Scientist: Which surface does the binder cover? The target is an RNA polymerase sigma-70 region 4 domain-containing protein from Eubacterium, possibly just one domain of it.

Target: MDTKKMFEEYWNNKAKIVLCENLIENRKMDMLPSMTQTLSHAPKGKGNESGVERSVIDRMEDDLIISYTNTMEKAKASITAVDKLLKVLNPKARGIVEERYIEKGTVEEIAEKFDLSVSTVNRTIKNTFETLDRISQYIV

Starting nanobody: QVQLQESGGGLVQAGGSLRLSCAVSGITNRIQLMYWYRQAPGKQRELVAIIYGPDFLIYADSAKGRFTISRDNTKNTVYLQMDNLKPEDTAVYYCNALKRDPDYWGQGTQVTVSS

Predicted complex (target, then binder):
């Protein structure tokens, strides 16, 4: 597993979730007039609940809604995996990686914050991801 | 505690402009993702624009070409410049900030566009 890439994509995945939620809602709204027309021409079945439930089910099986949902669930899974990986790190390594990849601090800012050399910050980051790449299959 | 304060709404005639602001307080630095939603009476909320990362921008179709999202990282403030406003832009506009933890919502600011 390329754990460094998962960390680099953290905010891209957060943005995908916001976008996909909106695309799903927009698609559902676009389908409402068509589903209403279909229901109004069909013989009335027993129970109003069955007609409404069929409309909801049809929207949930739409090809675009399925695609957006799958994209969103992959993004959520990646974010959850990053959170799990952070939890297994010792406090110093976790703090450095969080500051670099989640808070988007520069290596220089991190070095100053943690009272370390730039060389030590870079080495800590490298060693952390090498370790995470080896163990991630047992955590995520 | 993180707090979001929207401002800059109001009444404007069609074709006019407004600039919304969302100031974020109660955090140290660098909100990485902020966005605007809007909700008109009796309608579902609608995404307007997202800003994230090193100024990556995403706009809803209804906003493209008329609205511009931007931010000032030194103030943790995001802006929505709205030009050529139309009556259908009338809504409460909400800003949101994403941190690693749950979303934070502002209280909203009313934008009313008269014909």
């Amino acid at each position: 597993m390329d754990t460094k890439k998962m960390f680099e994509e953290y905010w891209n995945n957060k943005a995908k979730i916001v976008l996909c939620e909106n695309l799903i809602e927009n698609r559902k709204m676009d389908m409402l007039p068509s589903m209403t027309q279909t229901l109004s021409h069909a013989p009335k079945g027993k129970g109003n609940e069955s007609g409404v439930e069929r409309s909801v089910i049809d929207r949930m099986e739409d090809d675009l809604i399925i695609s957006y949902t799958n994209t969103m669930e992959k993004a959520k899974a990646s974010i959850t995996a990053v959170d799990k990986l952070l939890k297994v790190l010792n406090p110093k390594a976790r703090g450095i990686v969080e500051e670099r990849y989640i808070e988007k601090g520069t290596v220089e800012e991190i070095a100053e914050k943690f009272d370390l050399s730039v060389s030590t910050v870079n080495r800590t980051i490298k060693n952390t991801f090498e370790t995470l790449d080896r163990i991630s299959q047992y955590i995520v | 505690q993180v707090q979001l304060q929207e401002s800059g709404g109001g009444l404007v005639q069609a074709g006019g402009s407004l600039r919304l602001s969302c100031a974020v307080s109660g955090i140290t630095n660098r909100i990485q993702l902020m966005y605007w939603y809007r909700q008109a009476p009796g309608k579902q909320r609608e995404l307007v624009a997202i800003i994230y990362g090193p100024d990556f921008l995403i706009y809803a179709d209804s906003a493209k070409g008329r609205f511009t999202i931007s931010r000032d990282n030194t103030k943790n403030t995001v802006y929505l410049q709205m030009d050529n406003l139309k009556p259908e832009d009338t809504a409460v506009y909400y800003c949101n900030a994403l941190k690693r933890d749950p979303d934070y919502w502002g209280q909203g600011t009313q934008v009313t566009v008269s014909s």

Colleague: It covers a helix face running from target Trp11 through Ala15 to Val18 and Leu19, plus a largely acidic patch around Glu98 and Glu103. Numbering is sequential along each chain, without an antibody scheme. All structures and binding changes here are computed from modelled interfaces, not measured.

Scientist: What does p.Tyr35Phe/p.Phe56Met do?

Colleague: It is predicted to impair binding. In CDR1, Phe35 keeps tyrosine's contact with target Val18, while CDR2's Met56 only grazes target Asn12. Binder Ile50 loses Val18, so thinner hydrophobic packing may be responsible.

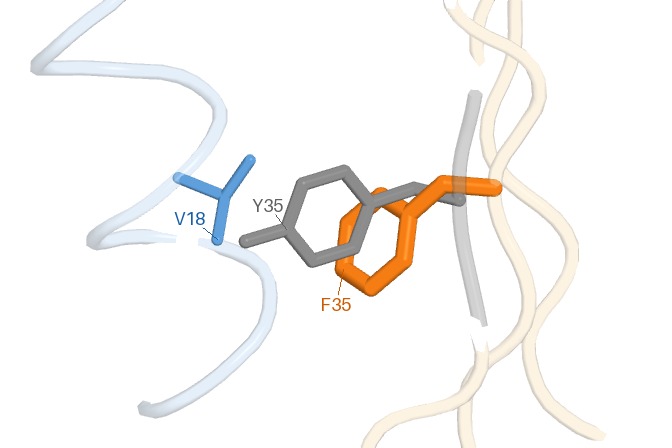
Mutation p.Tyr35Phe beside target Val18, with the old side chain gray, the new one orange and target residues blue. These views use one predicted model apiece and draw its polar contacts as dashes; the text follows the consensus of the predictions, so the two can differ.

Scientist: And p.Asn29Arg/p.Lys99Arg?

Colleague: This mutant is predicted to boost binding and becomes the parent, the design to beat. Both old residues hardly reach the target. Now Arg29 in CDR1 forms salt bridges with target Glu99 and Glu103, and Arg99 in CDR3 with Glu103. Long, positive side chains plausibly suit this patch, despite Arg29 approaching target Lys113.

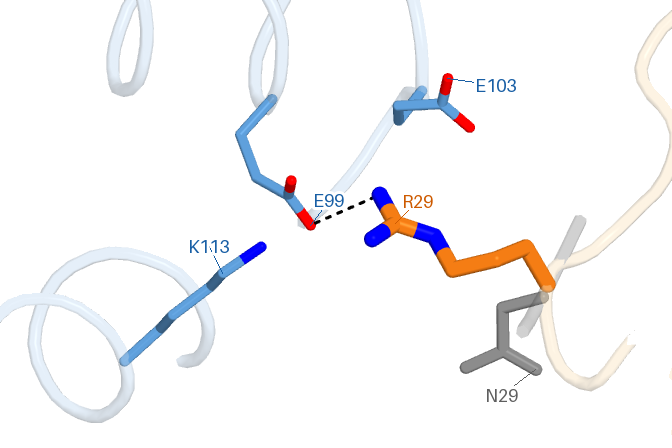
Mutation p.Asn29Arg with target Glu99, Glu103 and Lys113.

Scientist: How about p.Gln32Pro/p.Gly53Ser?

Colleague: It scores below the parent. In CDR1, Pro32 keeps target Trp11 but gives up glutamine's packing on Lys104 and hydrogen bond to the Glu103 backbone. Ser53 in CDR2, like glycine, makes no lasting contact to compensate.

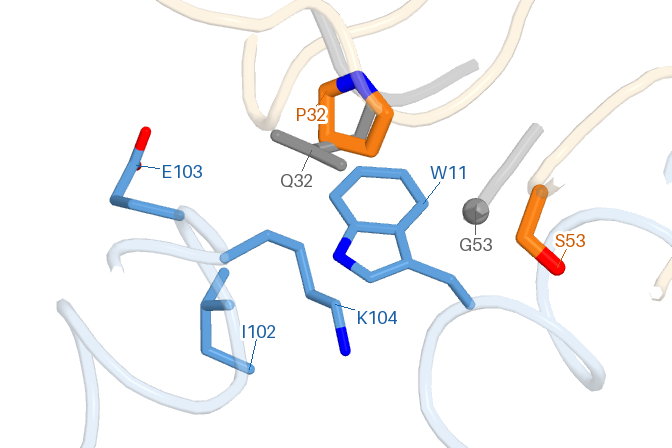
Mutations p.Gln32Pro/p.Gly53Ser with target Trp11, Glu103 and Lys104.

Scientist: What about p.Gln32Pro/p.Leu33Tyr/p.Asp101Tyr?

Colleague: That is predicted to destabilize the complex severely. The parent's Leu33, in CDR1, rests on target Trp11, Lys14 and Ala15, while CDR3's Asp101 has no steady partner. The mutant cannot be placed reliably, so its contacts are unknown.

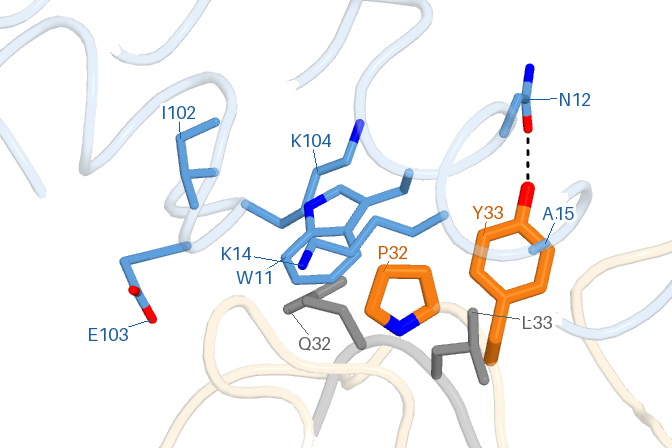
Mutations p.Gln32Pro/p.Leu33Tyr with target Trp11, Lys14, Ala15 and Glu103.

Scientist: And p.Gln32Pro/p.Leu33Tyr alone?

Colleague: It also scores far below the parent, with no trustworthy pose, so the drop doesn't require Tyr101. A rigid proline beside a bulky ring may fit poorly against target Trp11 in this parent.

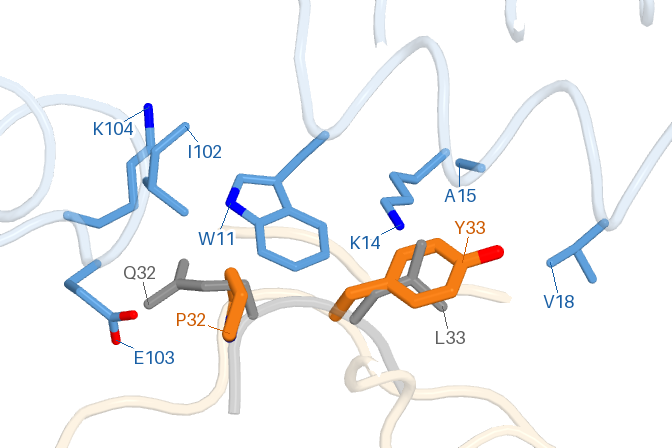
Mutations p.Gln32Pro/p.Leu33Tyr with target Trp11, Lys14, Val18 and Lys104.

Scientist: Suppose it's p.Gln32Pro/p.Leu33Tyr/p.Tyr52Ile?

Colleague: The prediction is highly damaging, and the placement again uncertain. This removes CDR2's Tyr52, which packs against target Trp11, Asn12 and Ala15 and hydrogen-bonds to Asn12. The other two mutations already fare badly, so isoleucine's share is unclear.

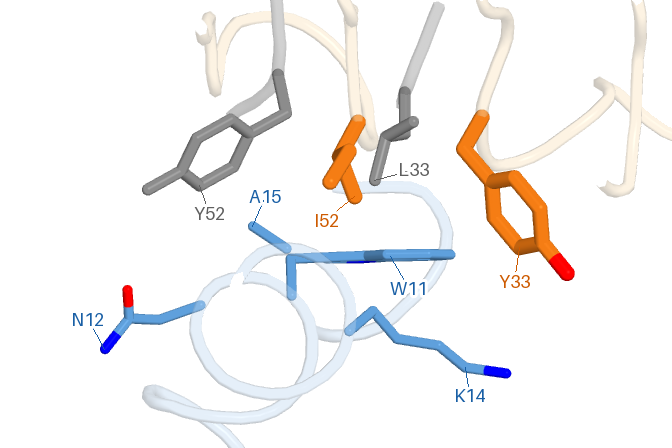
Mutations p.Leu33Tyr/p.Tyr52Ile with target Trp11, Asn12, Lys14 and Ala15.

Scientist: What happens with p.Leu33Phe/p.Tyr35Met/p.Arg99Tyr?

Colleague: Binding is predicted to diminish. Phe33 adds target Val18 to leucine's contacts, and Met35 keeps Val18. But Tyr99 replaces the salt bridge to target Glu103 with a hydrogen bond and packing, and binder Arg29 loses target Glu99. The lost charge pairing may outweigh the added packing.

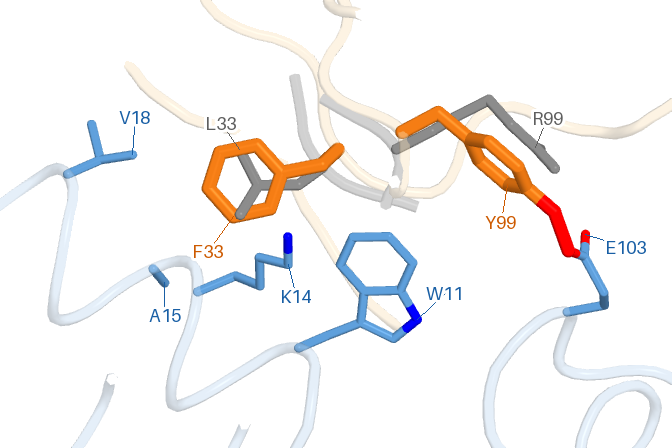
Mutations p.Leu33Phe/p.Arg99Tyr with target Trp11, Val18 and Glu103.

Scientist: And p.Leu33Ser/p.Ile50Leu/p.Tyr52Asn?

Colleague: This is predicted to impair binding greatly. Ser33 only brushes target Trp11, and CDR2's Leu50 leaves Val18, scarcely reaching Ala15. Asn52 hydrogen-bonds to target Asn12 and the Trp11 backbone, but polar bonds apparently cannot replace hydrophobic coverage of this helix.

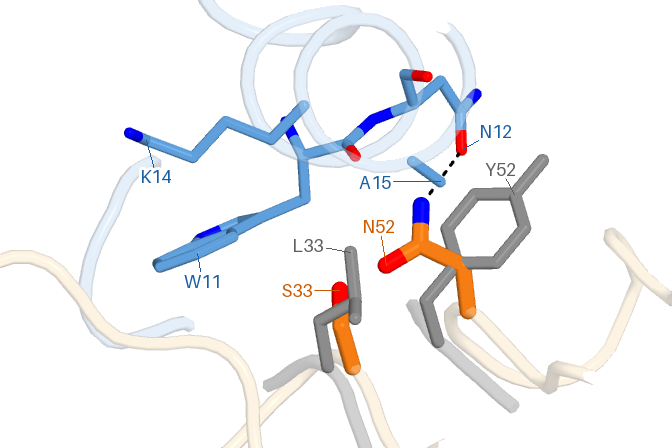
Mutations p.Leu33Ser/p.Tyr52Asn with target Trp11, Asn12, Lys14 and Ala15.

Scientist: How does p.Gln32Pro/p.Phe56Ser fare?

Colleague: It is predicted to improve binding and takes over as parent. Pro32 again lacks glutamine's hydrogen bond, but this time holds both target Trp11 and Lys104. Position 56 makes no steady contact before or after. Binder Arg30 gains a salt bridge to target Glu109 and a hydrogen bond to the Lys104 backbone, so the benefit may be indirect.

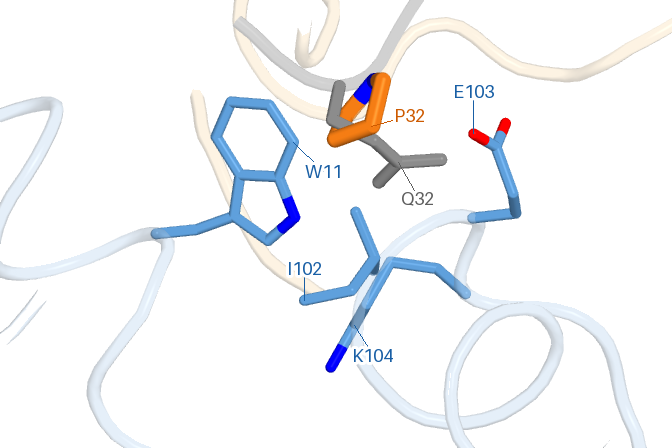
Mutation p.Gln32Pro with target Trp11, Glu103 and Lys104.

Scientist: What of p.Gly53Ser/p.Pro102Gly?

Colleague: The pair is predicted to be advantageous and is carried forward. Ser53 now rests against target Lys104, which glycine doesn't reach. CDR3 position 102 has no stable contact either way, though glycine could loosen the loop. Neither mutation can be credited separately.

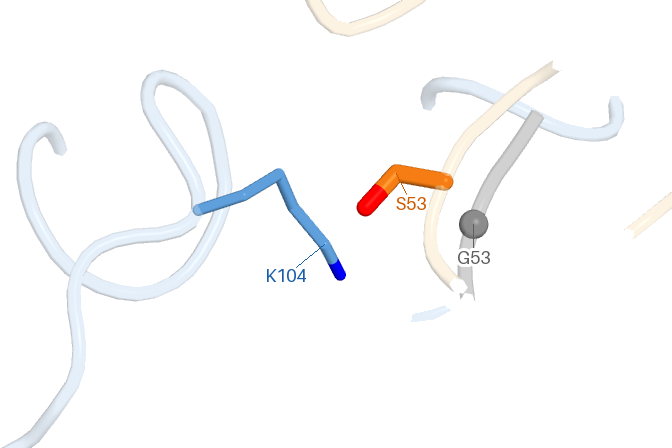
Mutation p.Gly53Ser beside target Lys104.

Scientist: And p.Leu33Tyr/p.Tyr35Pro/p.Asp101Tyr?

Colleague: This mutant is predicted to stabilize the complex and becomes the parent. Tyr33 keeps leucine's partners, while Pro35 lets go of target Val18. Tyr101 packs against and hydrogen-bonds to target Glu98, which aspartate would tend to repel, and binder Arg29 gains target Glu109.

Scientist: Yet Pro32 with Tyr33 scores poorly in an earlier parent.

Colleague: Yes, so context matters. Shrinking position 35 may make room for Tyr33, though other positions differ too.

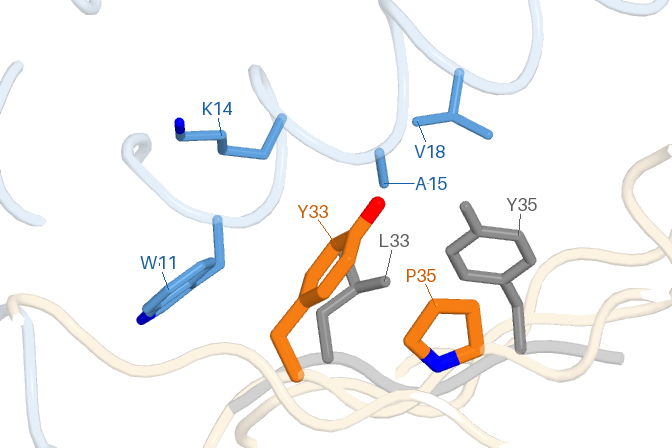
Mutations p.Leu33Tyr/p.Tyr35Pro with target Trp11, Lys14, Ala15 and Val18.

Scientist: What does p.Tyr52Phe/p.Ser53Thr/p.Tyr59Ser give?

Colleague: It scores far below the parent. Phe52, lacking the hydroxyl, loses target Asn12 and Trp11 and keeps only Ala15. Thr53 loses target Lys104, and CDR2's Ser59 drops a faint contact with Leu19. Binder Tyr33 picks up the Asn12 hydrogen bond, which seems insufficient.

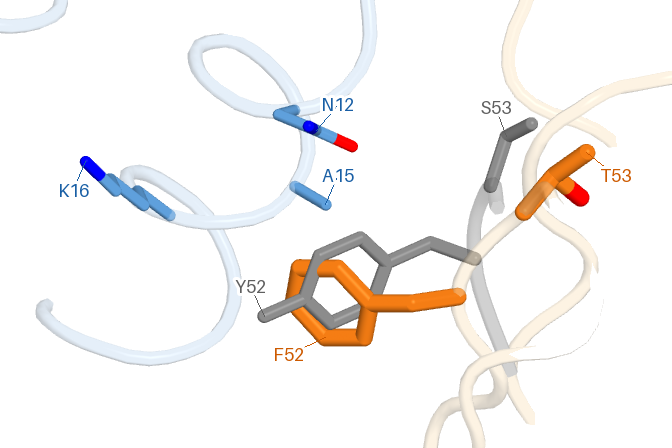
Mutations p.Tyr52Phe/p.Ser53Thr with target Asn12, Ala15 and Lys16, the old binder laid onto the new pose.

Scientist: How about p.Arg29Lys/p.Ile50Arg?

Colleague: It is predicted to be very damaging, with no dependable pose. Lysine keeps the charge with which Arg29 pairs with target Glu99 and Glu109. Arg50 puts a charge where isoleucine covers target Ala15 and Val18, making it the likelier cause, though that isn't isolated.

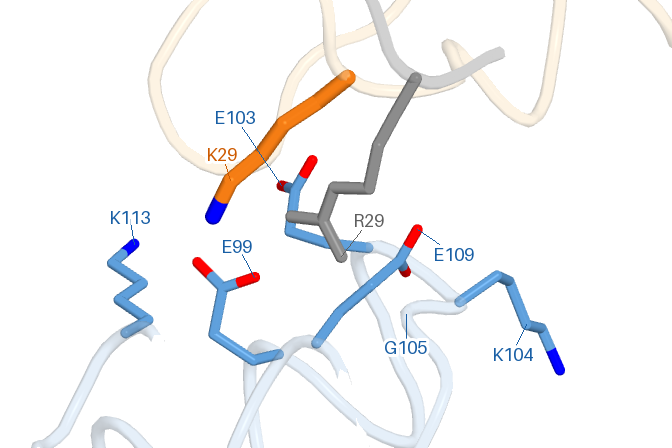
Mutation p.Arg29Lys with target Glu99, Glu109 and Lys113, the mutant laid onto the parent's pose.

Scientist: And p.Tyr52Ile/p.Leu98Met/p.Tyr101Val?

Colleague: These are predicted to diminish binding. CDR3's Met98 touches target Trp11 as leucine does. Ile52 keeps Trp11 but loses Asn12 and Ala15, and Val101 no longer reaches target Glu98. Both tyrosines probably contribute through their reach and hydroxyl groups.

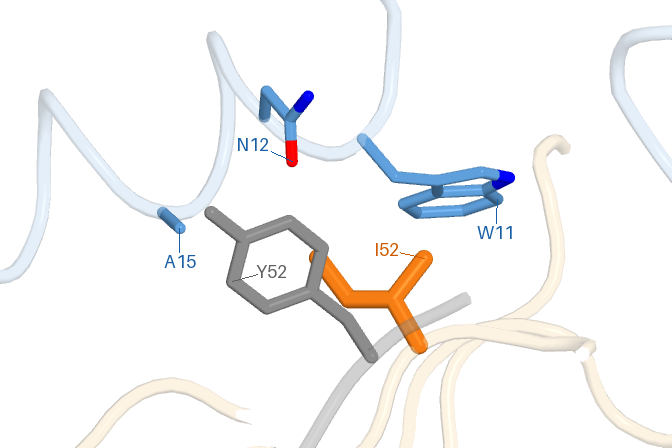
Mutation p.Tyr52Ile with target Trp11, Asn12 and Ala15.

Scientist: What about p.Arg29Trp/p.Pro32Tyr/p.Tyr52Ser?

Colleague: The complex is predicted to be strongly destabilized. Trp29 lies broadly across target Glu99, Gly105, Glu109, Ile110 and Lys113 but cannot form salt bridges. Tyr32 trades target Trp11 for Lys104, and Ser52 keeps the Asn12 hydrogen bond but loses Ala15. Extra bulk seems a poor substitute for matched charge.

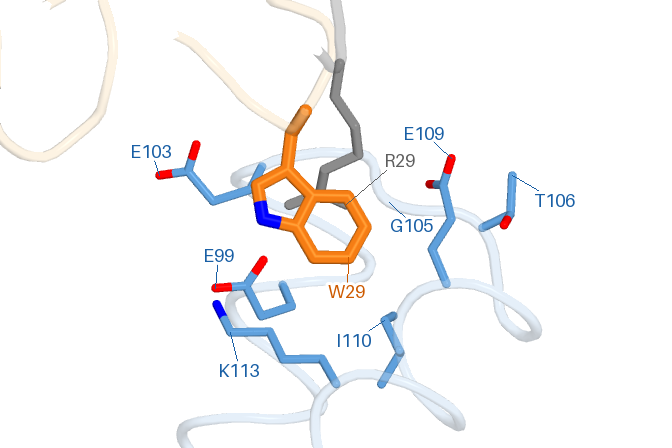
Mutation p.Arg29Trp with target Glu99, Glu109, Ile110 and Lys113.

Scientist: And p.Tyr52Leu/p.Ile58Thr?

Colleague: That scores below the parent. Leu52 preserves tyrosine's packing partners but cannot hydrogen-bond to target Asn12. In CDR2, the smaller, more polar Thr58 keeps target Leu19 and loses Ala15. Either loss could matter.

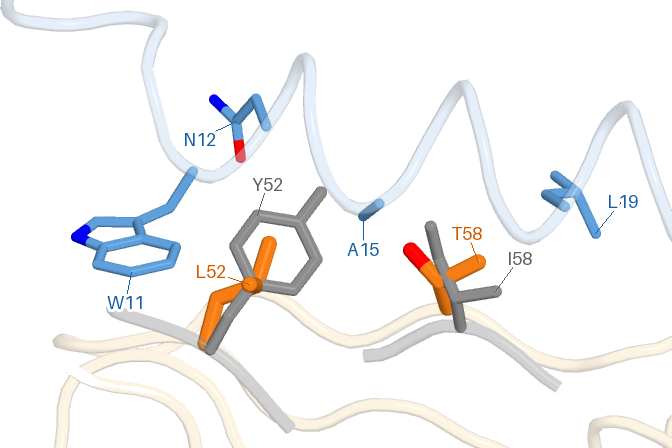
Mutations p.Tyr52Leu/p.Ile58Thr with target Trp11, Asn12, Ala15 and Leu19.

Scientist: What does p.Ser53Leu/p.Arg99Tyr do?

Colleague: It is predicted to impair binding sharply. Leu53 still touches target Lys104, but Tyr99 merely packs against Glu103, with no salt bridge, and binder Arg29 loses target Glu109. Both mutants carrying Tyr99 fall behind, suggesting that position wants a positive charge.

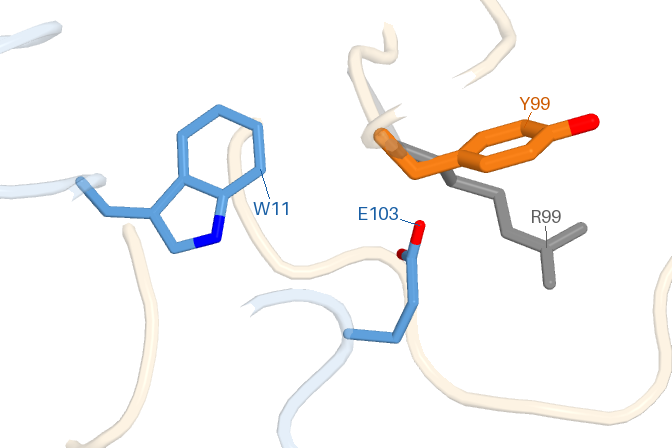
Mutation p.Arg99Tyr with target Trp11 and Glu103.

Scientist: Which design is best overall?

Colleague: The current parent, carrying p.Asn29Arg/p.Gln32Pro/p.Leu33Tyr/p.Tyr35Pro/p.Gly53Ser/p.Phe56Ser/p.Lys99Arg/p.Asp101Tyr/p.Pro102Gly. It scores far above the start, with a confidently predicted interface.

Final nanobody: QVQLQESGGGLVQAGGSLRLSCAVSGITRRIPYMPWYRQAPGKQRELVAIIYSPDSLIYADSAKGRFTISRDNTKNTVYLQMDNLKPEDTAVYYCNALRRYGDYWGQGTQVTVSS

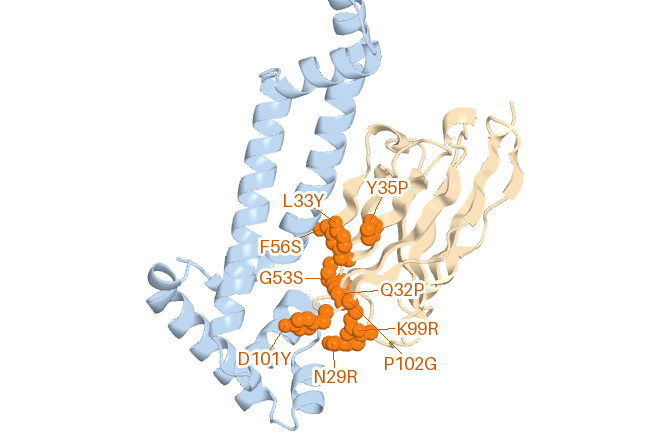
The final complex, with the target pale blue, the binder pale orange and side chains that differ from the start as orange spheres.

Scientist: So what does this target want from a binder?

Colleague: The predictions favor hydrophobic coverage of the helix. Binder Pro32, Tyr33 and Leu98 surround target Trp11, while Ile50, Ile58 and framework Leu47 cover Ala15, Val18 and Leu19. Binder Tyr52 supplies both packing and a hydrogen bond to target Asn12, and every mutant replacing it scores lower.

At the acidic patch they favor arginines: binder Arg29 for target Glu99 and Glu109, Arg99 for Glu103, and the original Arg100 for Asp83 and Glu98. Binder Tyr101 adds a hydrogen bond to that same Glu98, and Ser53 sits against target Lys104.

They disfavor swapping Arg29 or Arg99 for aromatics, putting a charge at binder position 50, and shrinking the side chains at 33 or 58. Pro32 with Tyr33 is favored only in the background that includes Pro35. Since every mutant combines mutations, these preferences remain inferences.